Student: How does a binder grip a site made largely of loops, where acidic, basic and nonpolar side chains lie close together?

The target is a CENP-V/GFA domain-containing protein from Alphaproteobacteria: MTLYKGSCHCGAIAVELETETDPAEIDVRECQCSFCRAHGAVSASDSNGLIRYIERKPGSIHRYRFGSKTCDFIICRHCGVYLGATMEDDETPGYSTTQIKHFEDRALFTKQTKHPDYDGEPLEYRLARRRKNWTPIAG

The starting design is a helical minibinder of 64 residues: NPNLTPAERRELRYRDWEVRLYLRLRRLVQRRREQGGEGTPALNAQIARAKRLIRIAERLMRAA

Tutor: Each mutation's effect is inferred from how a model rates the interface, so structures and outcomes are computed, not measured.

Student: The first round is K51Y, in the binder's second helix. The lysine forms a salt bridge with target E91.

Tutor: Predicted binding is weaker. Tyrosine hydrogen-bonds to E91's backbone, probably a poor substitute for pairing charges.

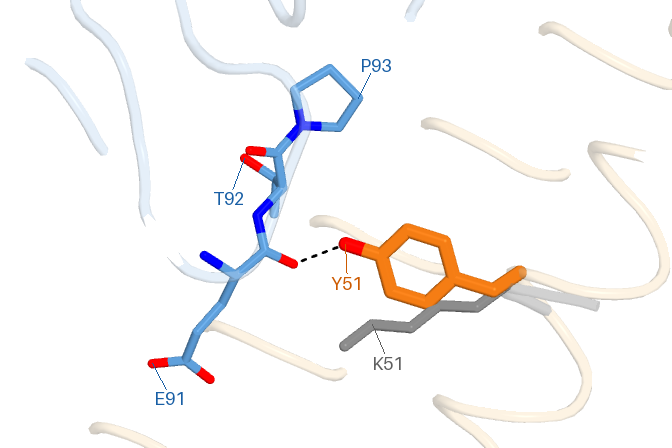
K51Y near target E91, T92 and P93, with the old side chain gray, the new orange and the target blue. Dashes in these pictures mark polar contacts in a single prediction; a bond that most other predictions lack is treated as absent in the text.

Student: What about L23V, in the first helix, where leucine rests on target N48 and G49?

Tutor: Predicted binding is stronger, making this the baseline. Valine keeps the N48 contact, while binder R27 gains a hydrogen bond to N48 and binder D16 reaches target M1. A smaller residue may let the helix settle closer.

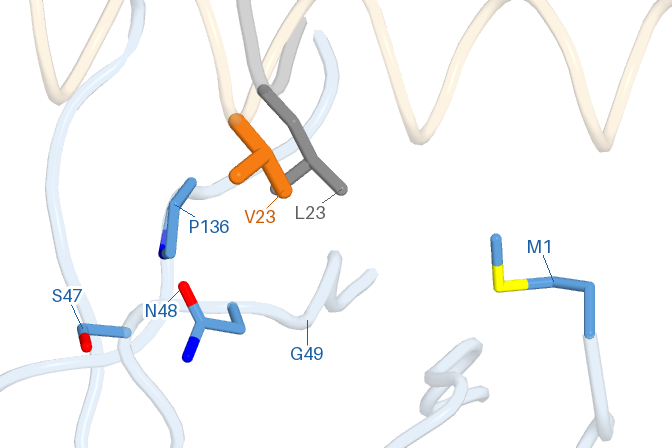
L23V beside target N48 and G49.

Student: Next come V19T, R20N, R32G and R33L. V19 touches target M1, E18 and L50; the arginines pair with target E20, E91 and D89/D90, respectively.

Tutor: Predicted binding is far weaker, with no reliable placement. Lost salt bridges and a more polar position 19 could both contribute.

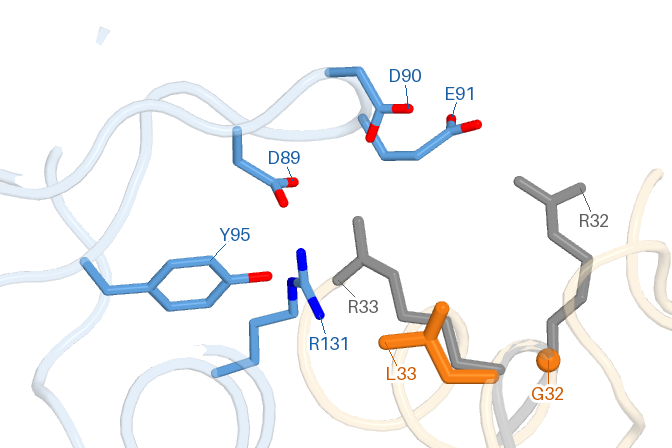
R33L and R32G on the earlier pose, near target D89, D90 and E91.

Student: And R27N, V29E, R32Q and R33Q? R27 bonds to target N48, V29 and R32 meet target E91, and R33 pairs with target D89 and D90.

Tutor: The model finds no convincing pose and predicts much weaker binding. Removing positive charges while adding a negative one probably suits this acidic loop poorly.

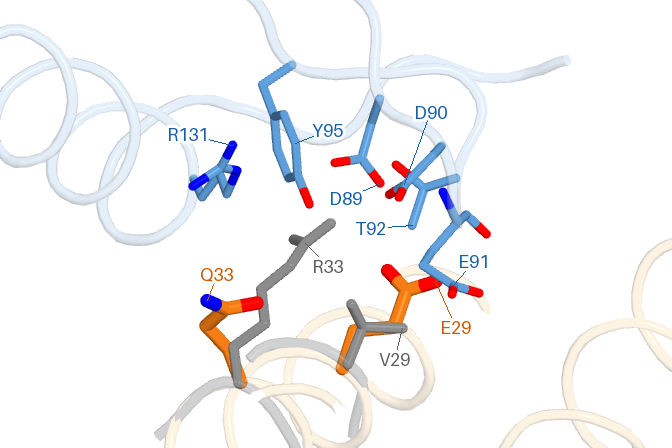
R33Q and V29E on the earlier pose, near target D89, D90 and E91.

Student: How about L25Y with Q30S? L25 lies against target T92, and Q30 grazes target R131 and K132.

Tutor: Predicted binding weakens. Tyrosine keeps T92 and bonds to target E91's backbone, but binder K51 loses its E91 salt bridge, which may outweigh that gain.

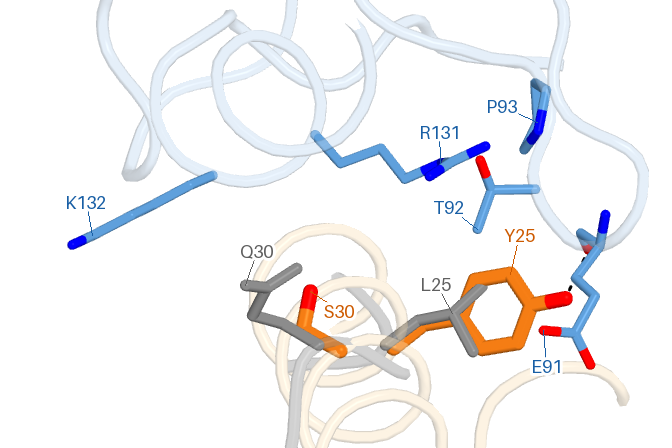
L25Y and Q30S near target E91, T92 and R131.

Student: Now R20K, Y22W, R26Y and R33E. R20 and R33 pair with target acids, Y22 sits on target L50, P93 and A138, and R26 bonds to the target backbone at R131, K132 and W134.

Tutor: Modelled binding is far weaker. The binder shifts, putting W22 on target K57 and P58, and Y26 on target I54 and R56. Bulkier rings or the reversed charge may disfavor the original site.

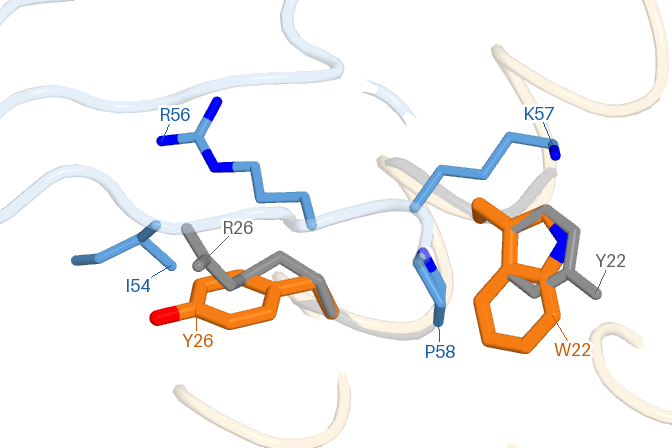
R26Y and Y22W near target I54, R56, K57 and P58, with the old binder overlaid on the new pose.

Student: What does R15Y do alone? The arginine bridges to target E16 and E18.

Tutor: It makes predicted binding much weaker and leaves the placement uncertain. That suggests this charge pairing anchors the helix.

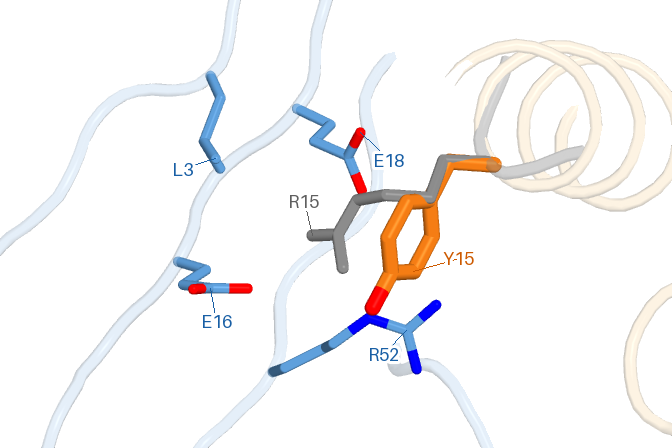
R15Y on the earlier pose, near target E16, E18 and R52.

Student: Then E18R and R26K? Binder E18 pairs with target R52, while R26 holds the target backbone around K132.

Tutor: Stronger predicted binding makes this the baseline. Binder R18 pairs with target E18, and K26 keeps backbone bonds to target K132 and W134 while touching Y95. Either the new pairing or lysine's fit could be responsible.

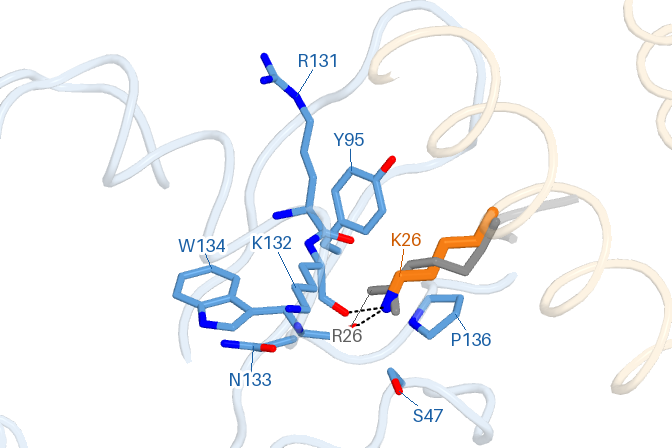
R26K among target Y95, K132, W134 and P136.

Student: The next round combines D16A, Q30N, R32K and K51R. D16 touches target M1, Q30 touches target K132, and the others pair with target E91.

Tutor: Binding is predicted to be stronger, and all four enter the baseline. Both salt bridges persist, while N30 and R51 add hydrogen bonds to the target backbone at R131 and E91, respectively. These may help secure the loops, though no mutation is isolated.

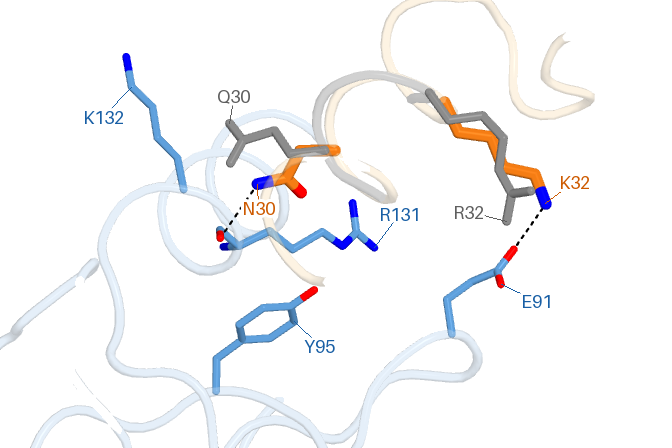
Q30N and R32K near target E91, R131 and K132.

Student: What of R18N with Y22T? R18 pairs with target E18, and Y22 covers target L50, P93 and A138.

Tutor: Predicted binding is far weaker, and no dependable pose emerges. Threonine probably cannot fill the ring's space, and a salt bridge is removed too.

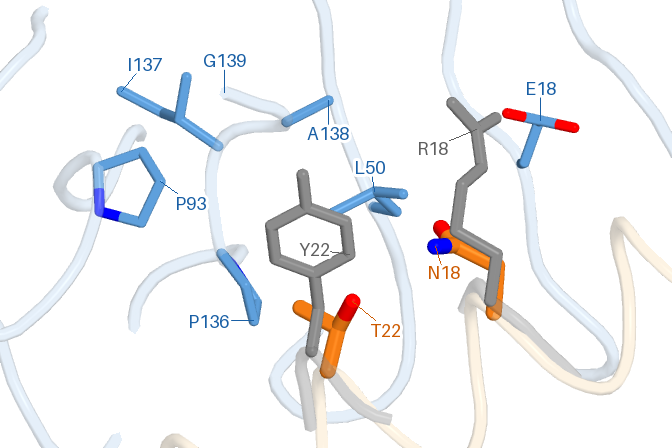
Y22T and R18N on the earlier pose, near target E18, L50 and P93.

Student: And R15H, Y22L, K26Q and N30Y? The old residues meet target E18, L50, P136 and R131, respectively.

Tutor: Expected binding is much weaker. In an altered pose, H15 touches target K132, L22 touches target N48 and L50, and Q26 bonds to target E18 and R52. Losing several polar anchors may let the helix move.

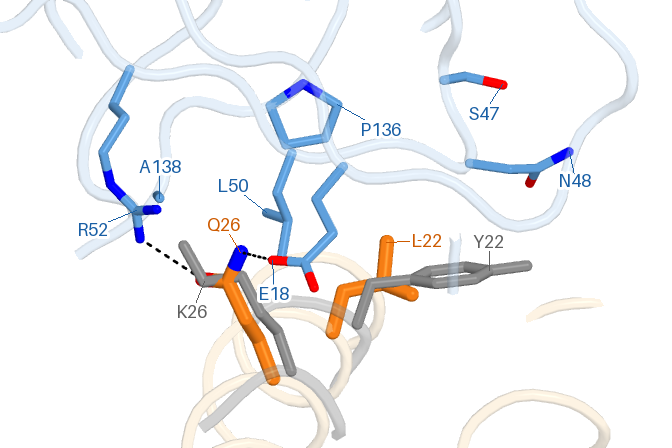
K26Q and Y22L near target E18, N48, L50 and R52, with the old binder overlaid on the new pose.

Student: Next are R18W, V29S, K32R and R51S. R18 pairs with target E18; the other three contact target E91.

Tutor: Predicted binding comes out far weaker. Tryptophan lies on target L50, R52 and A138, and R32 keeps the salt bridge, but S29 only brushes the loop and S51 has no lasting contact. The new packing apparently cannot offset the losses.

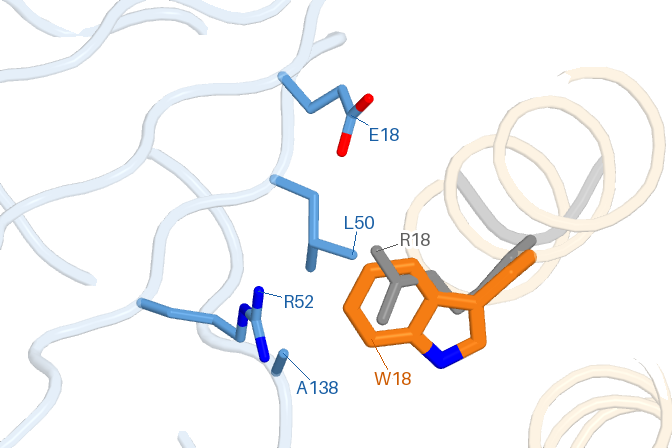
R18W near target E18, L50, R52 and A138.

Student: What about A16S, where alanine touches target M1?

Tutor: Predicted binding is essentially unchanged, so the baseline keeps alanine. Serine makes the same contact, suggesting a tolerant position.

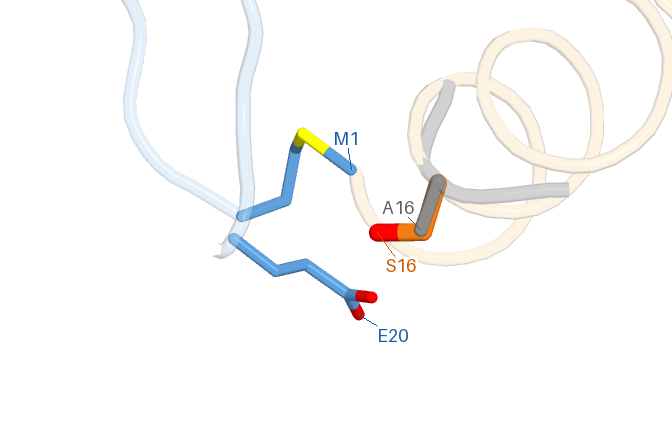
A16S beside target M1 and E20.

Student: Now R20N, Y22K, R33M and R51Q. The arginines pair with target acids, and Y22 covers the patch around target L50.

Tutor: Binding is predicted to be far weaker, without a trustworthy pose. Removing salt bridges and putting a charge on a nonpolar patch are both plausible causes.

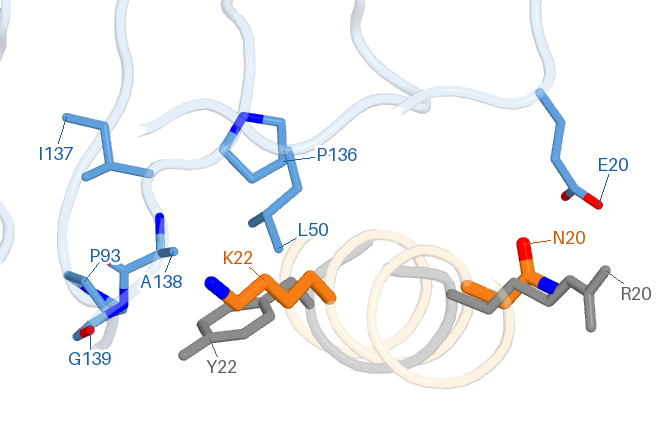
Y22K and R20N on the earlier pose, near target E20, L50 and P93.

Student: How do A16K and R18D fare? A16 touches target M1, and R18 pairs with target E18 while lying near target R52.

Tutor: Predicted binding stays about level, and the baseline stands. K16 gains a salt bridge to target E20, while binder D18 and E58 pair with target R52. With both charges nearby, position 18 can apparently switch partners.

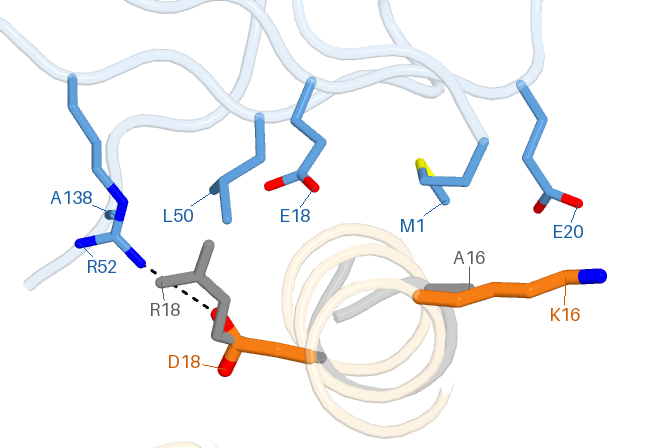
R18D and A16K near target E18, E20 and R52.

Student: And R18K, V19A, K32R and R51E? R18 pairs with target E18, V19 nestles among target M1, E18, G49 and L50, and the others pair with target E91.

Tutor: Modelled binding is much weaker, with no settled placement. Alanine may leave a gap, and E51 may repel target E91.

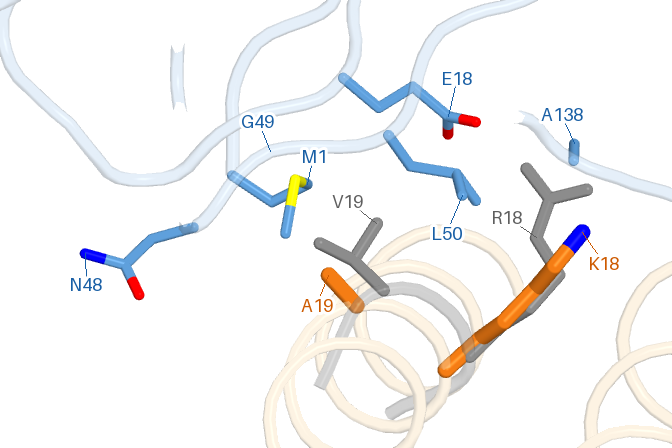
V19A and R18K on the earlier pose, near target M1, E18 and L50.

Student: What happens with V19T, R27E, R33S and R51N? V19 touches target L50, R27 bonds to target N48, and R33 and R51 hold the acidic loop.

Tutor: Predicted binding is far weaker, and the pose is uncertain. Reduced attraction to the loop is a likely contributor, as is a hydroxyl in valine's packing site.

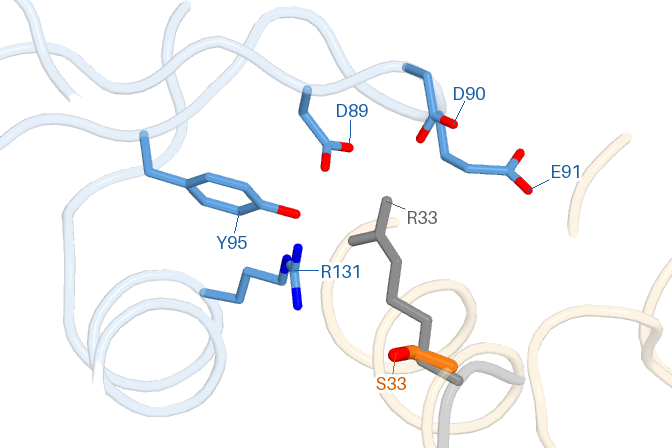
R33S on the earlier pose, near target D89, D90 and E91.

Student: Which design is best overall?

Tutor: The one carrying D16A, E18R, L23V, R26K, Q30N, R32K and K51R. Its interface is confidently modelled, and its predicted binding is far stronger than the start's.

Its sequence is: NPNLTPAERRELRYRAWRVRLYVRLKRLVNRKREQGGEGTPALNAQIARARRLIRIAERLMRAA

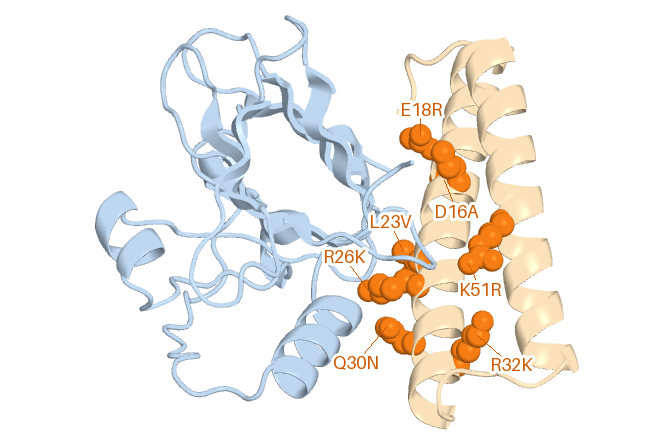
The final complex, with the target pale blue, the binder pale orange and mutated side chains as orange spheres.

Student: So what does this target want from a binder?

Tutor: The predictions favor a packed center flanked by positive charges. Binder V19 and Y22 cover the surface around target L50, with valine preferred to leucine at 23. On one side, binder R15 and R20 pair with target E18 and E20; on the other, binder K32, R33 and R51 meet target D89, D90 and E91. Binder K26 and N30 hydrogen-bond to the target backbone. Position 16 is tolerant, and 18 can carry either charge in a suitable setting.

They disfavor tyrosine at 15 or 51, stripping positive charge from opposite the acidic loop, adding acids there, and replacing V19 or Y22. The evidence at 15, 23 and 51 includes single mutations; the other warnings come from combined changes and are less certain.